The target is glycerol dehydrogenase from Lactobacillaceae.

Target sequence: MVDYNLLLSTPHNFFVAGIGDTLAKWYEMDGITRDKVDQLKAYGQLSRAAAKTIQKILFKDAEQALADLDAGRDTPAFEAVADTIIGLAGEVGGFGGIDGRAAGAHATHNGLSYLPETHAILHGSKVAYGILVQLAETGDDTEIRNLIPFYEKIGLPLNLEDLHVTDQVDEKIKQVAEFAAKPDETFILVDPTLTPAKVADAMTKVEQVTSEPAA

Starting nanobody, numbered sequentially along the chain: QVQLQESGGGLVQAGGSLTLSCAVSGLTSRNYVVGWFRQAPGKEREFVAAIKFRSGSTYYTDSVKGRFTISRDNAKNTVFLQMNSLKPEDTAVYYCAATPAVYLGNYYDRNSYLYWGQGTQVTVSS

Backbone model:
């Protein structure tokens, strides 16, 4: 049972990071399972359906929920997003097993966390950037573009400048990519042929796609 | 080096209008929030309005809703506060503040903002 009055005291950036971390449940689950949907057992099917439901609720209600949080208002939109962050994210992990745990978004977050300039940025905000890197690595550029307005509205980082990575960028991309592509990280669950070069190319593509003019 | 420069303050009669400007320089990310705060003599600095620079989303304290409008010019990294129907209680030094969105705890909390301007005086006479 979610205590909505307690959650209304959540700082804005913590709630934004919660949205980002929770949104990753869909993109990571989809990255791992999109080519094997017919092979998923019953709980895996339920986990994937829960992850898709997360995406739908967050796209529908996240902007309004943040406005309601900032105003101290307990509303249906706020409650839907709060339930999604607290409850539905856990269902994906609980029923999905390895398929519902983590993938490219979290692996990219883990690589970013070694850059001192990102230490004050919350986990879920770095994970949200990692969603874009995973999508670039799998060639899902259209979905990156679909996410841009959503990230802009709620204040999620779209690029390395938003993560305060502004100097020695090529070297830092290589560093993050080496970490994210490690065999004991989870990005390889999305692409068994993953290499550090593929992740670095994906990060470069994110910079290119997110720098395009709107319109 | 991040710098904020306010302009547009002055003396105005009750019922009148002023437009304040805040020029933001030195921030490389466009994912930041600009807030306006004000401080009357002997009082604490209080929140007036804020805007997410990238999206244009706006927030206001209750006492200025309907009278003040915050806006931005994407091309020039400039934020404006249009103040209409001014009252003597609006008299204060107005400060522009900014912070990267990833660090923002609460729009109304001055401690959430990392960078501050020098302030511009607004005086509303009866």
């Amino acid at each position: 049972m979610v205590d909505y009055n307690l959650l209304l005291s959540t700082p804005h950036n913590f709630f934004v990071a919660g949205i980002g971390d929770t949104l990753a449940k869909w993109y990571e689950m989809d990255g791992i399972t999109r080519d094997k949907v017919d092979q998923l057992k019953a709980y895996g099917q339920l986990s994937r359906a829960a992850a898709k439901t997360i995406q739908k609720i967050l796209f529908k209600d996240a902007e309004q929920a943040l406005a309601d949080l900032d105003a101290g208002r307990d509303t249906p939109a706020f409650e839907a997003v709060a339930d999604t962050i607290i409850g539905l994210a856990g269902e994906v992990g609980g029923f999905g097993g390895i398929d519902g745990r983590a993938a490219g978004a979290h692996a990219t977050h883990n690589g970013l966390s070694y850059l001192p300039e990102t230490h004050a940025i919350l986990h879920g905000s770095k994970v949200a950037y990692g969603i874009l890197v995973q999508l670039a690595e799998t060639g899902d550029d259209t979905e990156i573009r679909n996410l841009i307005p959503f990230y802009e509205k709620i204040g999620l980082p779209l690029n390395l400048e938003d993560l305060h990575v502004t100097d020695q960028v090529d070297e830092k991309i290589k560093q993050v990519a080496e970490f994210a592509a490690k065999p004991d990280e989870t990005f390889i669950l999305v692409d068994p042929t993953l290499t550090p070069a593929k992740v670095a190319d994906a990060m470069t593509k994110v910079e290119q796609v997110t720098s395009e003019p709107a319109a | 080096q991040v710098q904020l420069q306010e302009s547009g303050g002055g003396l105005v009669q009750a019922g009148g209008s002023l437009t304040l400007s805040c020029a933001v320089s030195g921030l490389t990310s466009r994912n930041y929030v600009v807030g306006w705060f004000r401080q009357a003599p002997g009082k604490e600095r209080e929140f007036v309005a804020a805007i997410k620079f990238r999206s244009g989303s706006t927030y206001y304290t209750d006492s200025v809703k309907g009278r003040f409008t915050i806006s931005r010019d994407n091309a020039k990294n400039t934020v404006f506060l249009q103040m209409n129907s001014l009252k003597p209680e609006d008299t204060a030094v107005y400060y522009c503040a900014a912070t990267p969105a990833v660090y923002l705890g609460n729009y109304y909390d001055r401690n959430s903002y990392l960078y501050w301007g020098q302030g511009t005086q607004v005086t509303v006479s009866s």

All structures and binding changes described here came from a computational model that scored predicted interfaces, and none was measured.

The first design, S55K+L104T+G105L, scored below the starting nanobody. In the binder's CDR3, L104 had rested against target H12, and the backbones of L104 and G105 had hydrogen-bonded to those of target N13 and H12. T104 only grazed N13, while L105 held no lasting contact, nor did K55 in CDR2. The pose shifted, giving binder T28 hydrogen bonds to target N159 and E161 but costing binder N31 and K52 theirs to the backbone of target G155 and K153. Disrupted backbone pairing is a plausible cause, although the three changes were not separated. The starting nanobody remained the incumbent, the best design so far.

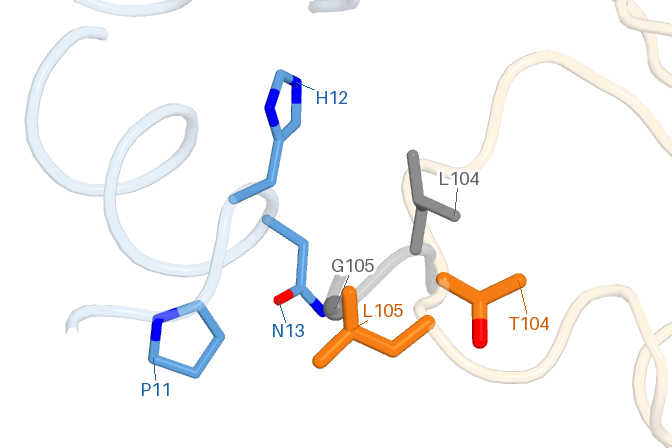
G105L and L104T beside target P11, H12 and N13, with old side chains in gray, new ones in orange and target residues in blue. In every panel, a dashed line is a polar contact in that particular model; a bond that most other predictions lack is treated as absent in the text.

S55A on its own was predicted to diminish binding sharply. This CDR2 serine had only brushed target E152 and K153, yet with alanine the model could not place the binder reliably. Such faint contacts did not explain so large a drop, and the change was discarded.

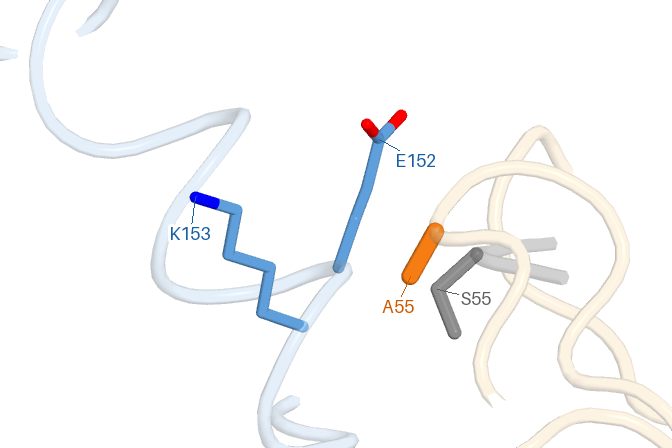
S55A with target E152 and K153.

With S29N+K52E+G105S, the modelled interaction got much weaker. The binder adopted a different pose, in which CDR1 residue 29 had given up its hydrogen bond to target D162 and lay loosely near target S211, E212 and P213. In CDR2, E52 made no stable contact where lysine had bonded to the backbone of target K153 and I154, something a carboxylate cannot do with carbonyl oxygens. In CDR3, S105 leaned on target H12 without glycine's backbone bond. Three anchors went at once, so none could be singled out, and the incumbent stayed.

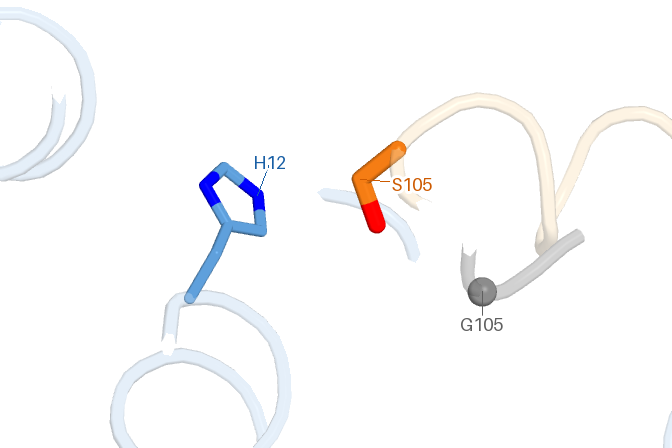
G105S near target H12, with the old binder laid onto the new pose.

The L104F design scored far below the incumbent. Leucine had lain against target H12 while pairing its backbone with target N13, and phenylalanine left the model without a dependable binding arrangement. A large, rigid ring may not fit where the two backbones run so close, so leucine was retained.

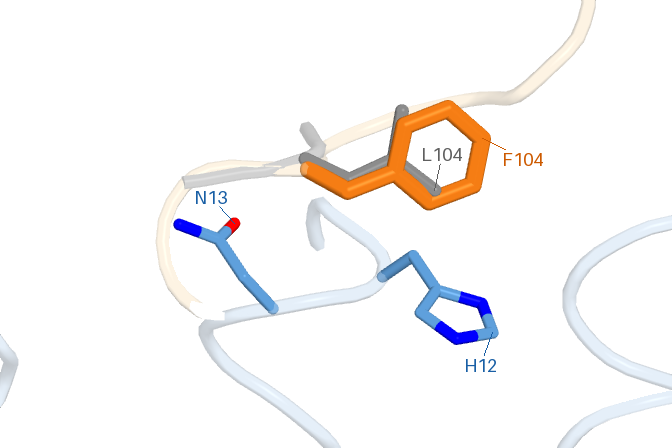
L104F with target H12 and N13.

V33I, in CDR1, was expected to give a much weaker binder. Neither valine nor isoleucine touched the target consistently, and the only contact lost was between binder N31 and target D162. The extra methyl group might have disturbed the neighbouring loops, but the contacts did not account for the size of the effect. Valine stayed.

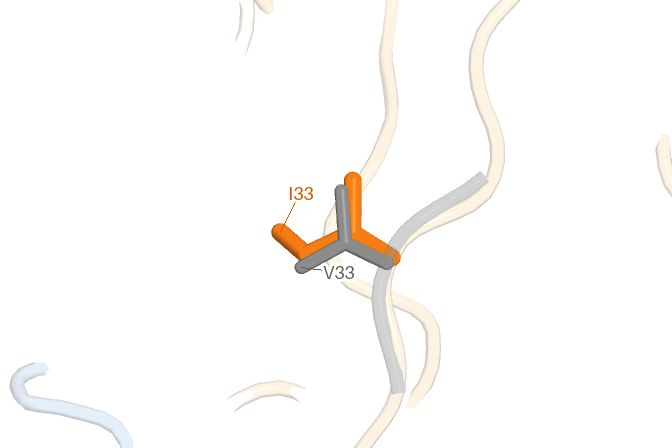
V33I, with no target residue close enough to be drawn.

L114S was predicted to boost binding. This CDR3 position had no lasting contact with the target as either leucine or serine, so the interface offered no explanation. An indirect effect on the loop's shape is possible. The design became the incumbent.

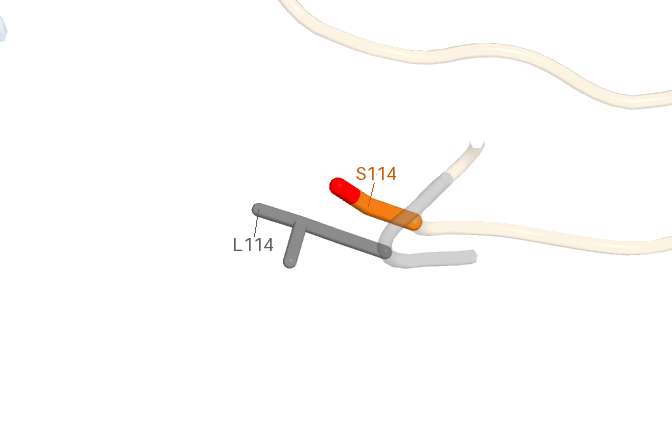
L114S, with no target residue near enough to show.

Adding K52I made the modelled interaction far weaker. The CDR2 lysine had donated a hydrogen bond to the backbone of target K153, which an isoleucine side chain cannot do. The model found no trustworthy placement for this binder, leaving it unclear whether that missing bond was the cause. The incumbent was unchanged.

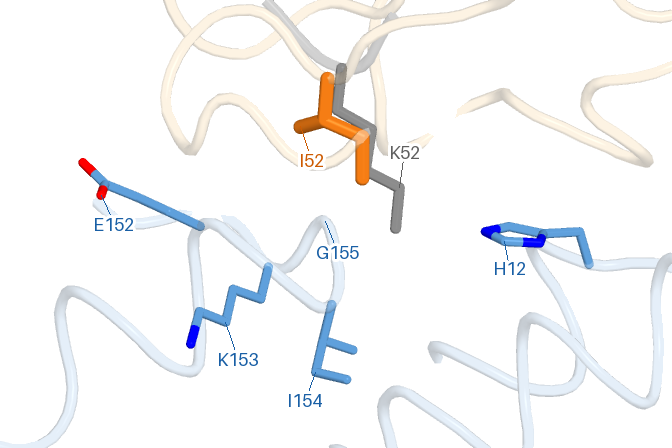
K52I with target H12, E152, K153, I154 and G155.

The Y107L design scored above the incumbent. Like tyrosine, leucine sat against target D70, but this CDR3 residue now also hydrogen-bonded to D70 through its own backbone. The flanking binder residues N106 and Y108 gained contacts with target D70 and A71 respectively, and S57 in CDR2 formed a hydrogen bond to target E63. The smaller side chain probably let the loop settle closer to this target helix. Y107L was carried forward alongside L114S.

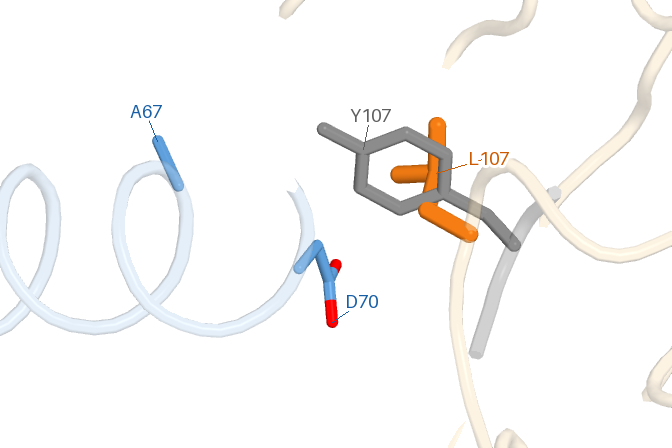
Y107L with target A67 and D70.

Next came N106D, which was predicted to diminish binding greatly. The CDR3 asparagine had nestled against target D70 and hydrogen-bonded to its backbone, whereas aspartate kept no regular contact. It lacks the amide's hydrogen-bond donor and brings a negative charge next to an acidic residue, either of which could explain the result. Binder K52 and S55 also lost their hold on the target's E152–K153 patch. New contacts from binder P100 and Y103 to target H164 and I121 did not compensate, and N106 was kept.

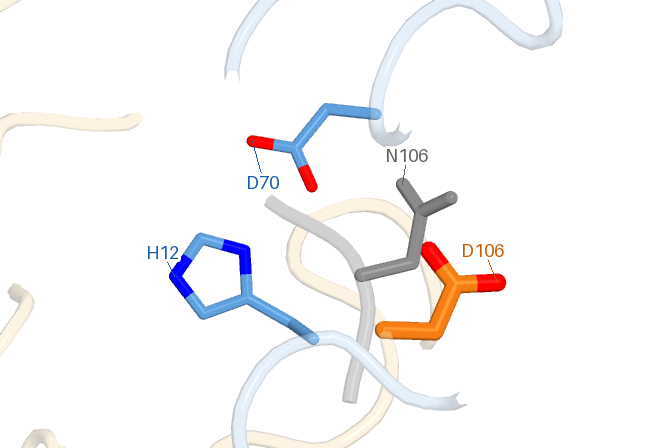
N106D with target H12 and D70.

Y103D left predicted binding about the same. The CDR3 tyrosine had lain against target A120 and H164 and hydrogen-bonded to the latter, while aspartate merely skimmed target N13. Binder L107 also lost its close fit against target D70. The ring's contacts looked substantial but were apparently dispensable. The incumbent held its place.

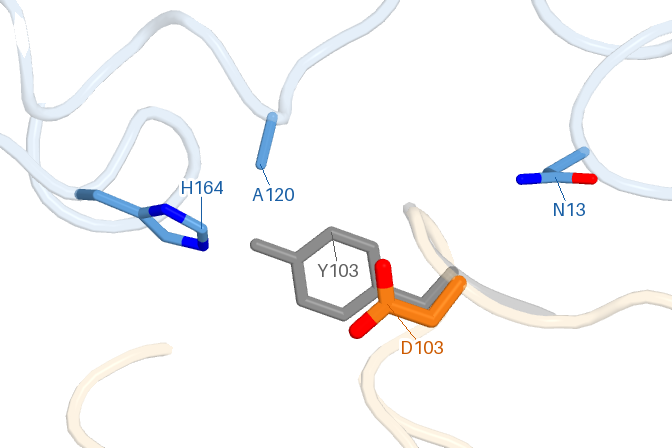
Y103D with target N13, A120 and H164.

S55A, tried again on the current incumbent, scored roughly level with it. Here serine had been in contact with both target E152 and K153, and alanine kept only E152. The contrast with the earlier sharp drop suggests that the hydroxyl's importance depended on the rest of the binder. The change was not adopted.

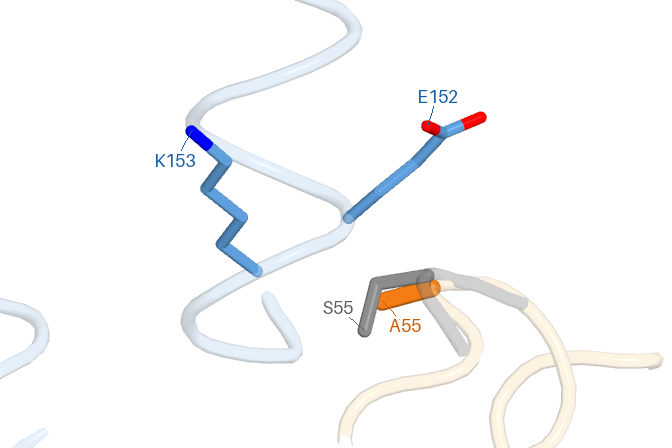
S55A beside target E152 and K153.

With Y59S, the modelled interaction was essentially unchanged. This CDR2 tyrosine had hydrogen-bonded to target D70 in the starting design, but by now only grazed target E63 and A67, and serine made no sustained contact. Binder S55 lost touch with target K153, and binder L107 lost its backbone bond to D70, with little apparent cost. Y59 remained.

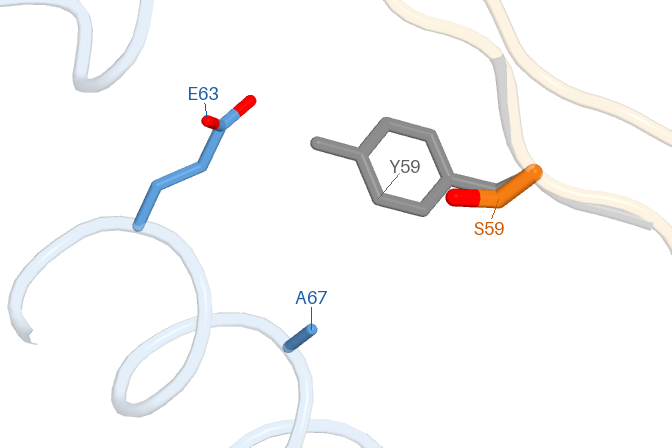
Y59S with target E63 and A67.

The K52I+T99V+Y103D design was expected to be a stronger binder than the incumbent. I52 only brushed target E152 and K153, without lysine's hydrogen bond, and D103 again traded the tyrosine's contacts for a light touch on target N13. CDR3 position 99 had no persistent target contact before or after. The gains appeared elsewhere: binder R30 in CDR1 and R54 in CDR2 both formed salt bridges with target E212, and R30 also lay against it.

A subtle rearrangement may have brought these arginines within reach of the glutamate. On earlier incumbents, K52I alone had scored far lower and Y103D alone about level, and T99V was never tested alone, so no single change could take the credit. All three were carried forward.

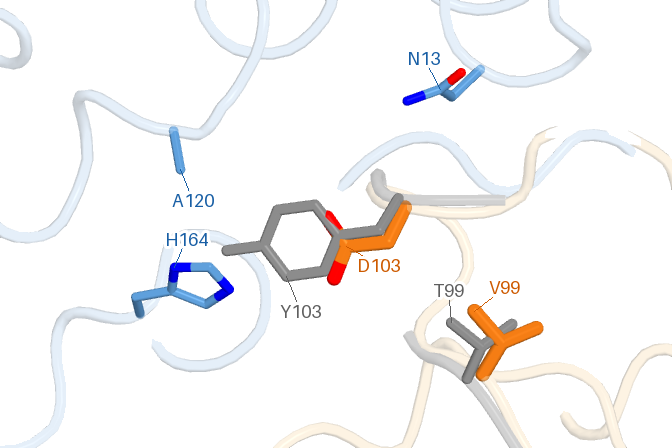
Y103D and T99V with target N13, A120 and H164.

S29H+S55M+L107M scored far below this incumbent. In CDR1, H29 lost serine's hydrogen bond to target D162 and only skirted E161 and D162. In CDR2, M55 added target P149 to its contacts with E152 and K153. In CDR3, M107 kept the backbone bond to target D70 but not leucine's snug fit. Binder R30 left target E212 for E152, L158 and the backbone of T210, and binder N31 lost its bond to the backbone of target G155. Displacement of CDR1 may have outweighed the new contacts, though the changes were not isolated, and none was kept.

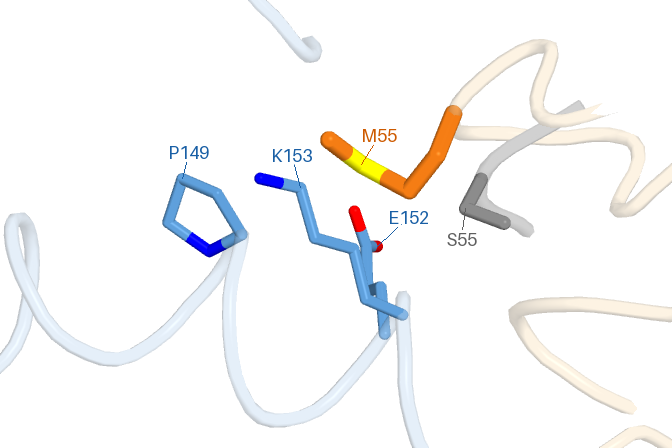
S55M with target P149, E152 and K153.

The best design overall was K52I+T99V+Y103D+Y107L+L114S. It scored far above the starting nanobody, and its interface was predicted with confidence.

Final sequence: QVQLQESGGGLVQAGGSLTLSCAVSGLTSRNYVVGWFRQAPGKEREFVAAIIFRSGSTYYTDSVKGRFTISRDNAKNTVFLQMNSLKPEDTAVYYCAAVPAVDLGNLYDRNSYSYWGQGTQVTVSS

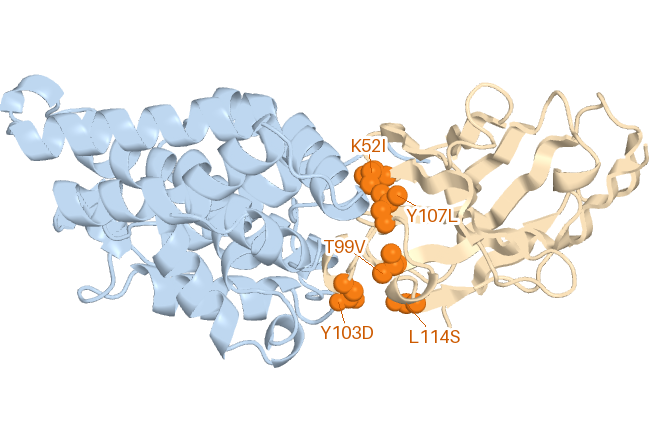
The whole final complex, with the target in pale blue, the binder in pale orange and side chains that differ from the start as orange spheres.

Against this target, the predictions favored a CDR3 whose backbone bonded to target H12 and N13 through binder V102, L104 and G105, with leucine at 104 and glycine at 105. At target D70 and A71, they favored a neutral amide at binder 106 and leucine over tyrosine at 107, flanked by Y108, with binder S57 reaching target E63. On the acidic face, the best design used binder S29 and R54 to hold target D162, R30 and R54 to pair with target E212, and N31 to bond to the backbone of target G155. A small residue at binder 55 sufficed beside target E152 and K153, and the tyrosines at 59 and 103 could each be spared.

The predictions disfavored phenylalanine at binder 104, an acid at 106 and isoleucine at 33, as well as combinations that enlarged S29 or G105. They also favored S114 although it had no steady target contact, and accepted I52 only in combination, so a change's predicted value could depend on more than its own contacts.